Editing a nanobody against Entamoeba nuclear transport factor 2

The target was nuclear transport factor 2 from Entamoeba. Its site combined a helical face, including Q5, Q8, F9, Q12, F13 and V16, with strand residues such as T81, N113 and W114. Computation supplied every structure and every verdict on binding, and nothing was measured.

Target sequence: MSQEQLIQFATQFVNVFYNAFDTNKANLANFFQQMSTLTFETSTVQGQQAVLEKIQSLPFSSTKHVVSVIDAQQIPSNGVTMVLIKVIGKLSIDNENPHLFTETFVLAQNNGNWFVLNDIMRLADI

Starting nanobody: QVQLQESGGGLVQPGGSLRLSCAASGTTYLILDAGWYRQAPGKERELVASISILDGPKYAESVEGRFTISRDNVKNTLYLQMNSLKPEDTAMYYCRDFLLGSWGQGTQVTVSS

Here is the predicted structure of the unmutated complex.
């Protein structure tokens, strides 16, 4: 397995994820399942419906994610392949000055399909 | 969303070969993790071959040694080379992208004398 291929996979996921988030949050539904957990700032929810409701309830009229860094690692697990992804970038909310953000994903497979097992998002304004 | 289009199906005699293609044109999204499924009349859709950027190709026991899955990143196309075809391989064949969960519309393979 090539590190280049792993980063290419992670980059494609991140681009699709943020495009859906920024243009049509309903398209995120296929990335989350019953076991998916999202921590957005200090709020943690679990399950596909709860995650989507949390994302859709955010008090943002518009968002634009601009990615600066993507790191990825394959997580070894007995018979299961998972990918850890760390993103650093800037998030513009309602066309205002961008905020630094970081987001960490763990992707897992269910019946051959990739989904987000864990998602931790943090605005990193210090 | 990515639209996938299969092609290459048809009627072939036992022992023959076909190559199926699954293309996603007009997009920067690459098909990296994907698979071929088939569904015979009255049966459930089953995975016959998959390719993973992390683990490489895998095959169902019933097709191992006869089918080969591959990718062409330049053409953004997934292939299934099917050799030594048997009547039991008759089915509608579908490709699926594993990251987005998108399906193609299917291409019919019929193996008959």
């Amino acid at each position: 397995m090539s590190q280049e291929q792993l980063i290419q996979f992670a980059t494609q996921f991140v681009n699709v994820f943020y495009n859906a988030f920024d243009t049509n949050k309903a398209n995120l539904a296929n990335f989350f399942q019953q076991m998916s957990t999202l921590t957005f700032e200090t709020s943690t929810v679990q399950g596909q419906q709860a995650v989507l409701e949390k994302i859709q309830s955010l008090p943002f009229s518009s968002t634009k994610h601009v990615v600066s860094v993507i790191d990825a690692q394959q997580i070894p697990s007995n018979g299961v392949t998972m990918v850890l992804i760390k993103v650093i970038g800037k998030l513009s909310i309602d066309n205002e000055n961008p905020h630094l953000f970081t987001e960490t994903f763990v992707l897992a497979q269910n019946n051959g399909n990739w989904f987000v097992l864990n998602d931790i998002m943090r605005l990193a304004d210090i | 969303q990515v639209q996938l289009q299969e092609s290459g199906g048809g009627l072939v005699q036992p022992g023959g070969s076909l190559r199926l293609s699954c293309a996603a044109s007009g997009t920067t999204y690459l098909i990296l993790d994907a698979g071929w499924y088939r569904q015979a009349p009255g049966k459930e859709r089953e995975l016959v071959a998959s390719i993973s950027i992390l683990d490489g190709p895998k095959y169902a026991e019933s097709v191992e040694g006869r089918f080969t899955i591959s990718r062409d990143n330049v053409k953004n196309t997934l292939y299934l080379q099917m050799n030594s075809l048997k009547p039991e391989d008759t089915a509608m064949y579908y490709c699926r992208d594993f990251l987005l969960g998108s399906w193609g519309q299917g291409t019919q393979v019929t193996v008959s004398s």

Residues are numbered sequentially along each chain, without an antibody numbering scheme. Each trial edited the binder's parent sequence, meaning the best design up to that point.

Trial 1 changed D to S at position 97 and F to H at position 98, both in CDR3. The variant was predicted to bind far more weakly, and no reliable complex emerged. D97 had only grazed target N113, while F98 lay against target G112 and shared a backbone hydrogen bond with target W114. The edits may have disturbed that pairing, but their effects could not be separated.

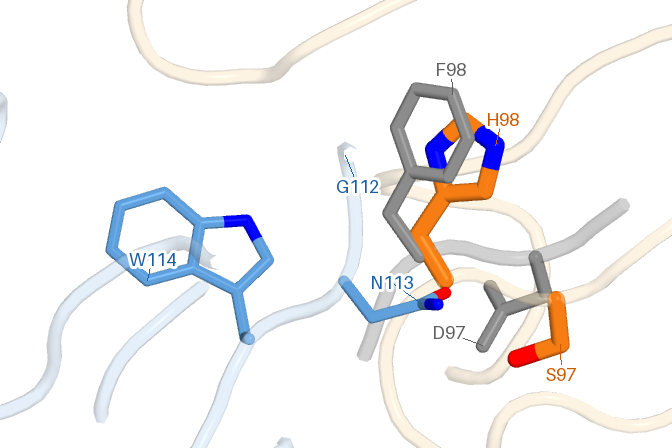
F to H at 98 and D to S at 97 beside target G112, N113 and W114, with old side chains gray, new ones orange and target residues blue. Here and below, any dashes link polar atoms that lie close in one sampled model; some don't hold up in repeat predictions, and the text doesn't count them.

Trial 2 changed L to N at position 32, L to V at 54 and R to S at 96. These edits likely made the binder much looser, leaving its placement uncertain. In CDR1, L32 had covered target Q8 and F9; in CDR2, L54 had touched target M1, T81 and W114; and R96 had hydrogen-bonded to target N113. Making one leucine polar and shortening the other plausibly cost nonpolar contact.

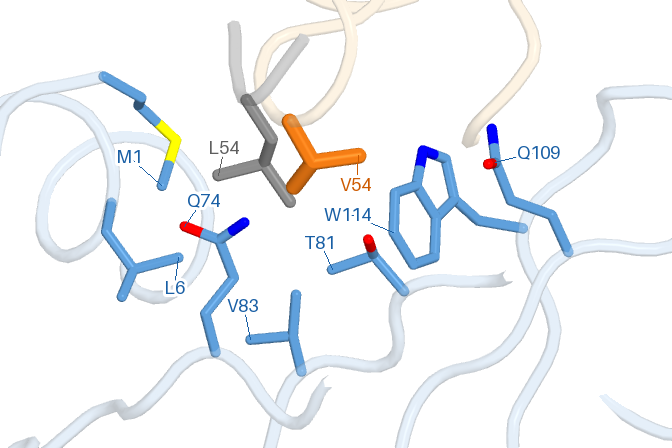
L to V at 54 near target M1, T81 and W114.

Trial 3 changed I to L at position 53 and F to L at 98. The result was a predicted loss of affinity, without a dependable pose. I53 had rested on target Q5 and F9, and F98 on target G112. Both positions stayed hydrophobic, so shape may have mattered.

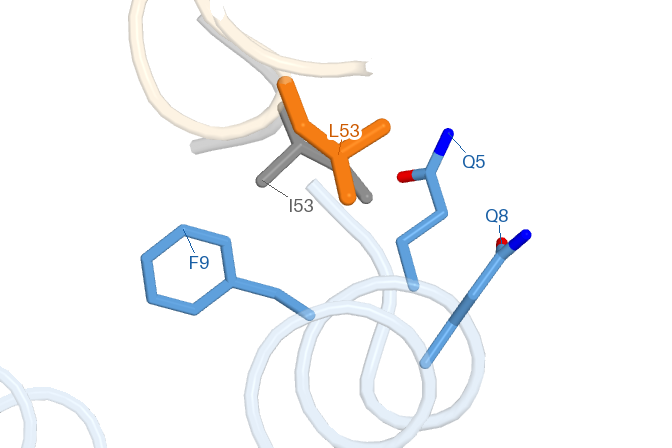
I to L at 53 beside target Q5, Q8 and F9.

Trial 4 changed L to Q at position 99. This variant was expected to lose a great deal of affinity and could not be placed confidently. L99 had nestled among target F9, F13 and W114. A polar amide probably suited those aromatic rings poorly, since burying it means shedding water with few replacement hydrogen bonds.

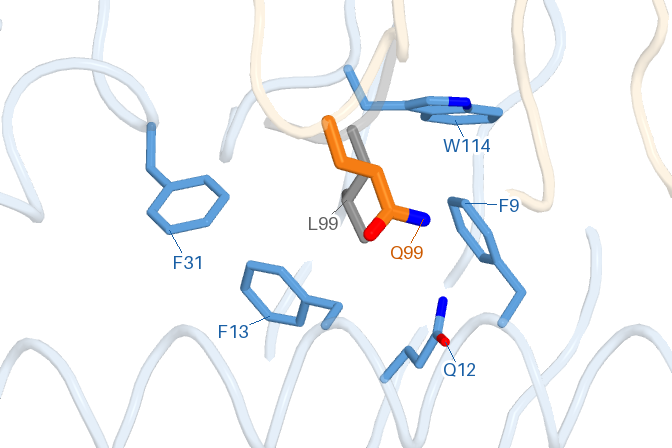
L to Q at 99, overlaid on the parent's pose, among target F9, F13 and W114.

Trial 5 changed I to V at position 53 and L to F at 54. The variant was the stronger binder in the prediction and became the parent sequence. F54 kept the leucine's contacts with target M1, T81 and W114 and also reached L6, F9, Q74 and V83. V53 moved from target Q5 and F9 to M1, and binder D55 lost its hydrogen bond to target T81. The ring seemed to fill a largely hydrophobic pocket more completely, although the valine may also have contributed.

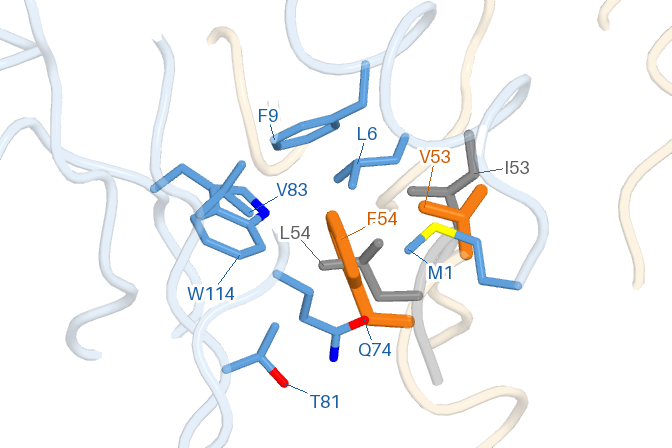
L to F at 54 and I to V at 53 with target M1, L6, F9, V83 and W114.

Trial 6 changed Y to G at position 29, F to W at 54 and R to G at 96. Together they likely loosened binding greatly, and no trustworthy pose remained. The glycines removed the side chains that had met target Q12 and V16 (Y29) and N113 (R96), while tryptophan asked the pocket to hold a larger ring. No single cause stood out.

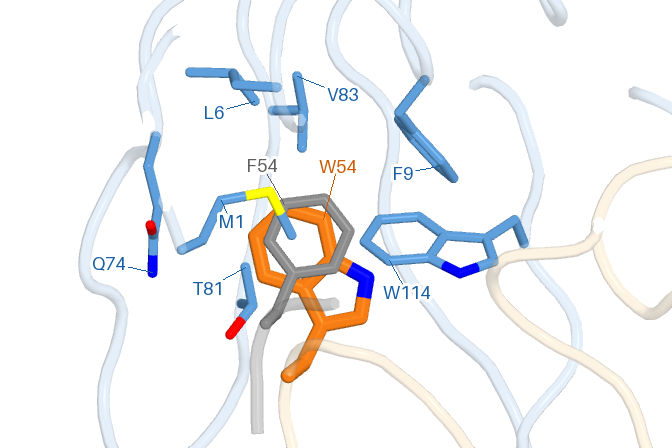
F to W at 54 among target L6, F9, V83 and W114.

Trial 7 changed Y to Q at position 29, F to L at 54 and L to Y at 100. Predicted affinity fell sharply, and the binding arrangement was unresolved. Binder Y29 and L100 had both touched target V16, so both of its partners changed just as the pocket lost its phenyl ring. The costs may have added up.

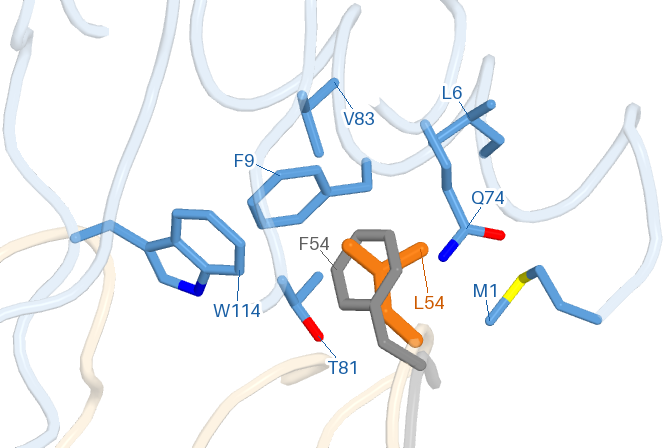
F to L at 54 near target L6, F9, V83 and W114.

Trial 8 changed F to W at position 54, R to K at 96 and F to H at 98. The variant was expected to keep about the same affinity, and the parent sequence stayed. Each new residue reproduced its predecessor's contacts, including the hydrogen bond from position 96 to target N113. Binder L100 gained target F31, while L99 lost a contact with target Q12. The pocket could evidently hold tryptophan, suggesting that neither W54 in trial 6 nor H98 in trial 1 explained those losses alone.

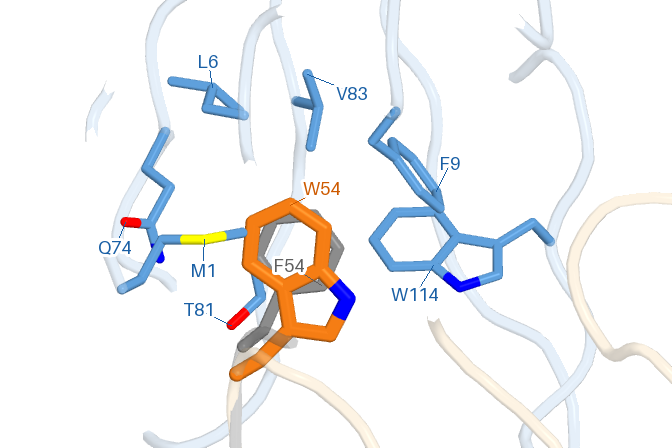
F to W at 54 surrounded by target M1, L6, F9, V83 and W114.

Trial 9 changed F to M at position 54. The variant was modelled as the weaker binder. Methionine still reached target L6, F9, Q74, T81 and V83, but let go of M1 and W114. Binder D33 gained contact with target F9 and D55 regained its bond to T81, without making up the difference. A flexible chain apparently filled this pocket less well than a broad ring.

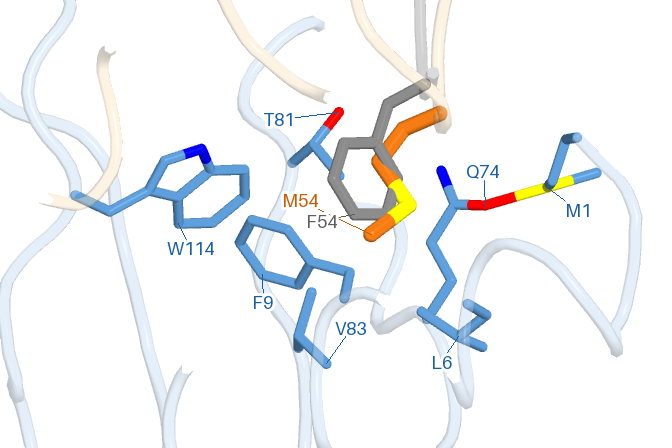
F to M at 54 with target M1, F9, V83 and W114.

Trial 10 changed L to G at position 32 and D to L at 33. The pair likely made binding far looser, with no convincing complex. Glycine removed the side chain covering target Q8 and F9, and a leucine side chain could not replace D33 as a hydrogen-bond partner for target W114. Either loss could have been responsible.

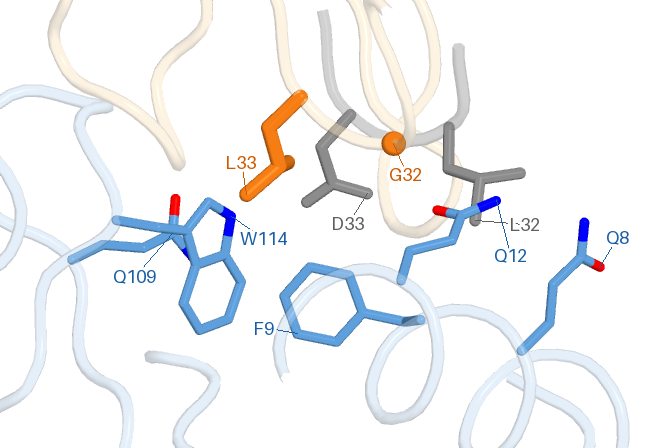
D to L at 33 and L to G at 32 near target Q8, F9 and W114.

Trial 11 changed Y to L at position 29. The outcome was a predicted drop in affinity. Tyrosine had spanned target Q12 and V16, whereas leucine touched only Q12, suggesting that the longer aromatic side chain covered the helix better.

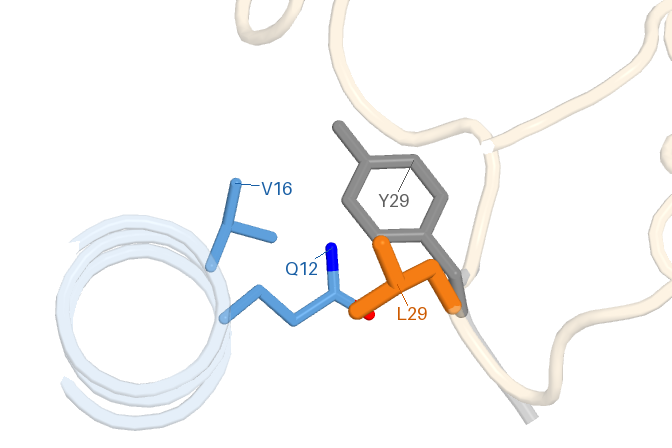
Y to L at 29 beside target Q12 and V16.

Trial 12 changed P to I at position 57, in CDR2. This variant was expected to gain affinity and became the parent sequence. Neither residue touched the target consistently, so contacts did not explain the gain. Replacing the rigid proline may have let the loop settle differently.

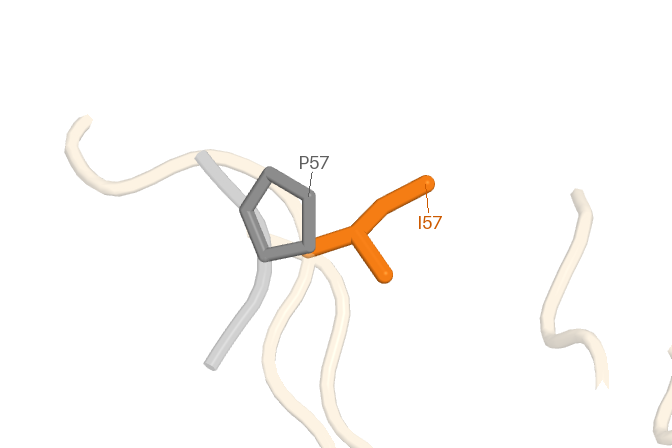
P to I at 57, with no target residue close enough to draw.

Trial 13 changed L to Y at position 32, F to I at 98 and G to L at 101. The variant came out far weaker in the prediction and lacked a reliable pose. L32 had lain against target Q8, and G101 had just brushed N113, so larger residues may have crowded both spots. The branched isoleucine could also have strained the backbone pairing with target W114.

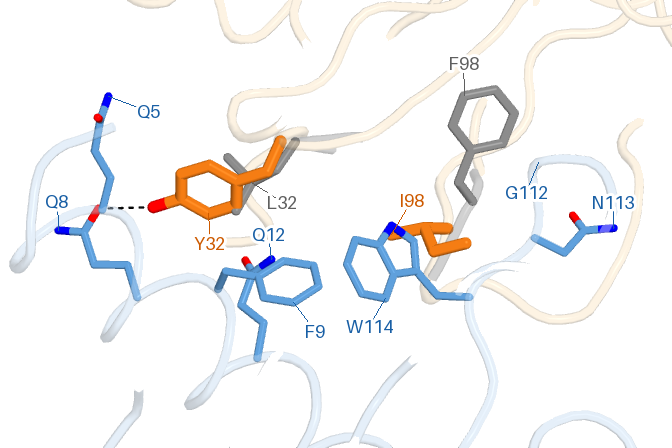
F to I at 98 and L to Y at 32 with target Q8, F9, G112 and W114.

Trial 14 changed F to V at position 54 and L to Y at 99. These edits likely gave a much looser binder, whose position could not be settled. Both parent residues had touched target F9 and W114. Valine probably underfilled the pocket, while tyrosine may have been too bulky or polar for the space by target F13.

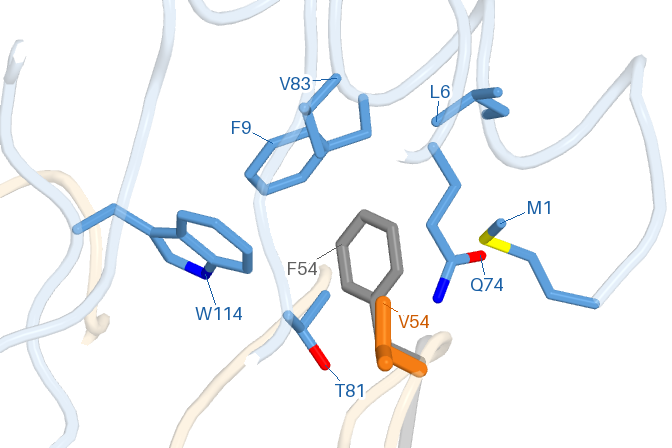
F to V at 54, overlaid on the parent's pose, near target L6, F9, V83 and W114.

Trial 15 changed F to N at position 98. Predicted affinity declined. Asparagine retained the contact with target G112 and the backbone bond to W114, but binder Y29 lost target V16. The local contacts offered little explanation, though a small shift of the binder was possible.

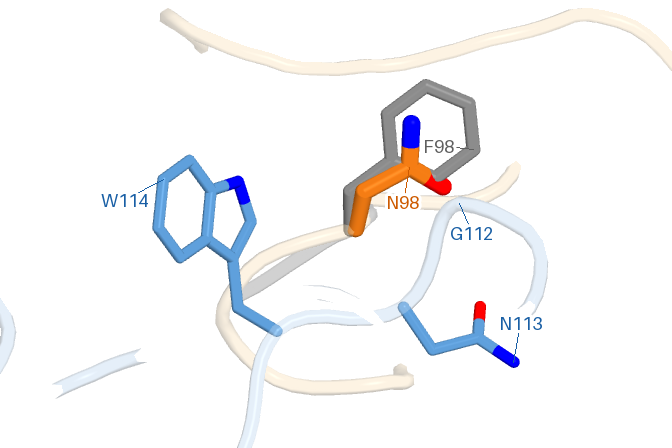
F to N at 98 beside target G112, N113 and W114.

Trial 16 changed L to K at position 30, R to G at 96 and F to N at 98. The variant was expected to bind more tightly and became the parent sequence. K30 kept the backbone hydrogen bond to target Q12 and added contact with Q8, a polar helix residue that can suit lysine's long chain. G96 gave up target N113, N98 left G112 but stayed paired with W114, and Y29 lost V16. Meanwhile binder T28 gained a backbone bond to target Q8, F54 touched Q74, and D55 bonded to T81. Since N98 alone had been unfavorable, the gain seemed to depend on K30, G96 or the combination, perhaps through a reseating of the binder.

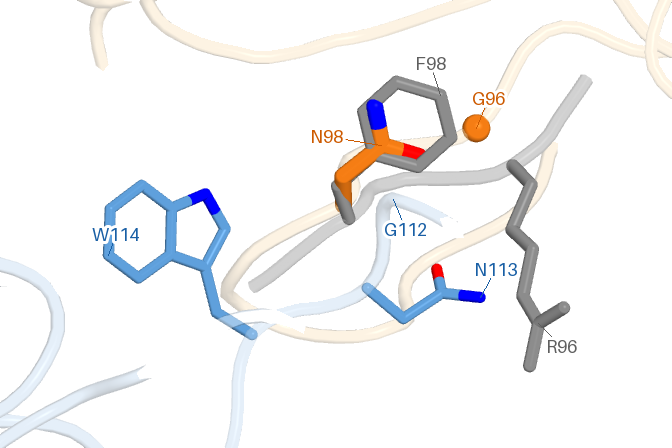
F to N at 98 and R to G at 96 near target G112, N113 and W114.

Trial 17 changed L to F at position 32, V to K at 53 and N to S at 98. The variant was modelled as a far weaker binder, with no credible pose. A ring may have crowded target Q8 and F9 where L32 had fitted, and lysine brought charge to where V53 had met target M1 and Q5. Serine could in principle keep the backbone bond to W114, but its effect was not isolated.

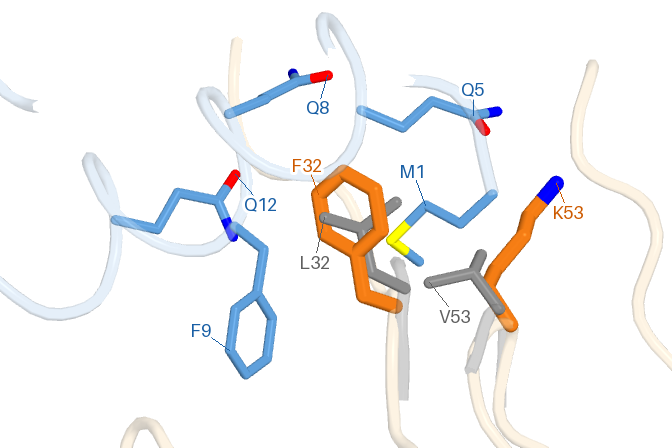
L to F at 32 and V to K at 53 with target M1, Q5, Q8 and F9.

Trial 18 changed Y to N at position 29, F to M at 54 and D to G at 55. The edits likely loosened binding severely, and the complex was uncertain. Methionine had already fared poorly alone. Here the binder also lost the tyrosine lying on target Q12 and the aspartate that hydrogen-bonded to target T81 and Q109.

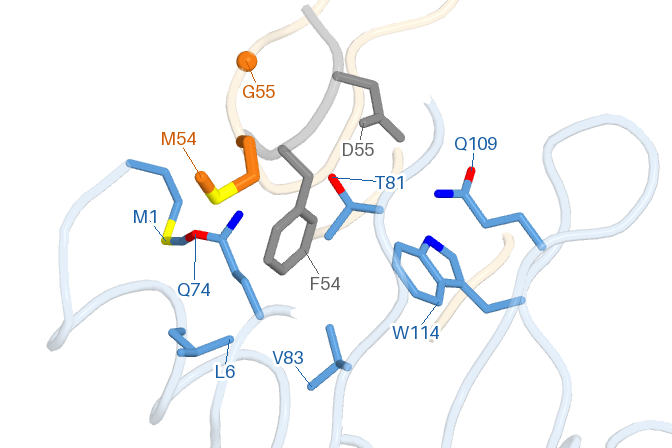
F to M at 54 and D to G at 55, overlaid on the parent's pose, near target T81, Q109 and W114.

The best design was that of trial 16, carrying K30, V53, F54, I57, G96 and N98. It was predicted to bind far better than the starting nanobody, with a confidently modelled interface.

Final sequence: QVQLQESGGGLVQPGGSLRLSCAASGTTYKILDAGWYRQAPGKERELVASISVFDGIKYAESVEGRFTISRDNVKNTLYLQMNSLKPEDTAMYYCGDNLLGSWGQGTQVTVSS

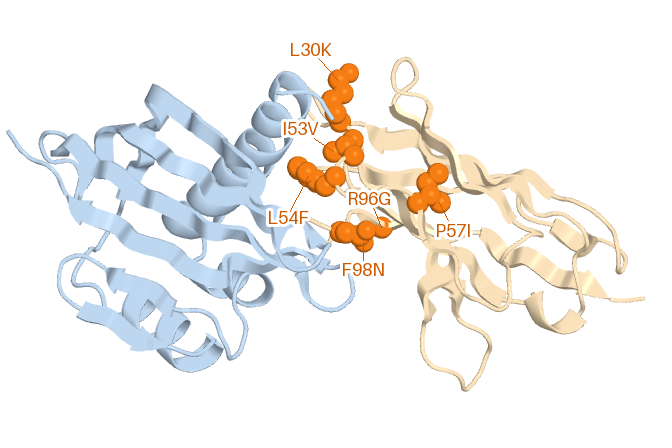
The final complex, with the target pale blue, the binder pale orange and side chains that differ from the start as orange spheres.

Against this target, the predictions favored two hydrophobic anchors: an aromatic ring at binder position 54, in the pocket lined by target M1, L6, F9, V83 and W114, and leucine at 99 among target F9, F13 and W114. Phenylalanine served at 54, with tryptophan tolerated in one combination. Along the helix they favored tyrosine at 29 and, on evidence from combined edits only, leucine at 32 and a small hydrophobic residue at 53.

Around these anchors, the favored design made hydrogen bonds from binder D33 to target W114, from D55 to T81 and Q109, and from the backbone at 28, 30 and 98 to Q8, Q12 and W114, respectively. The side chain preferred at 98 depended on the other edits, the bond from R96 was dispensable in combination, and isoleucine at 57 helped without steady contact. The predictions argued against nonaromatic residues at 54, a polar residue at 99, and combinations that stripped or enlarged the side chain at 32 or removed either interface aspartate.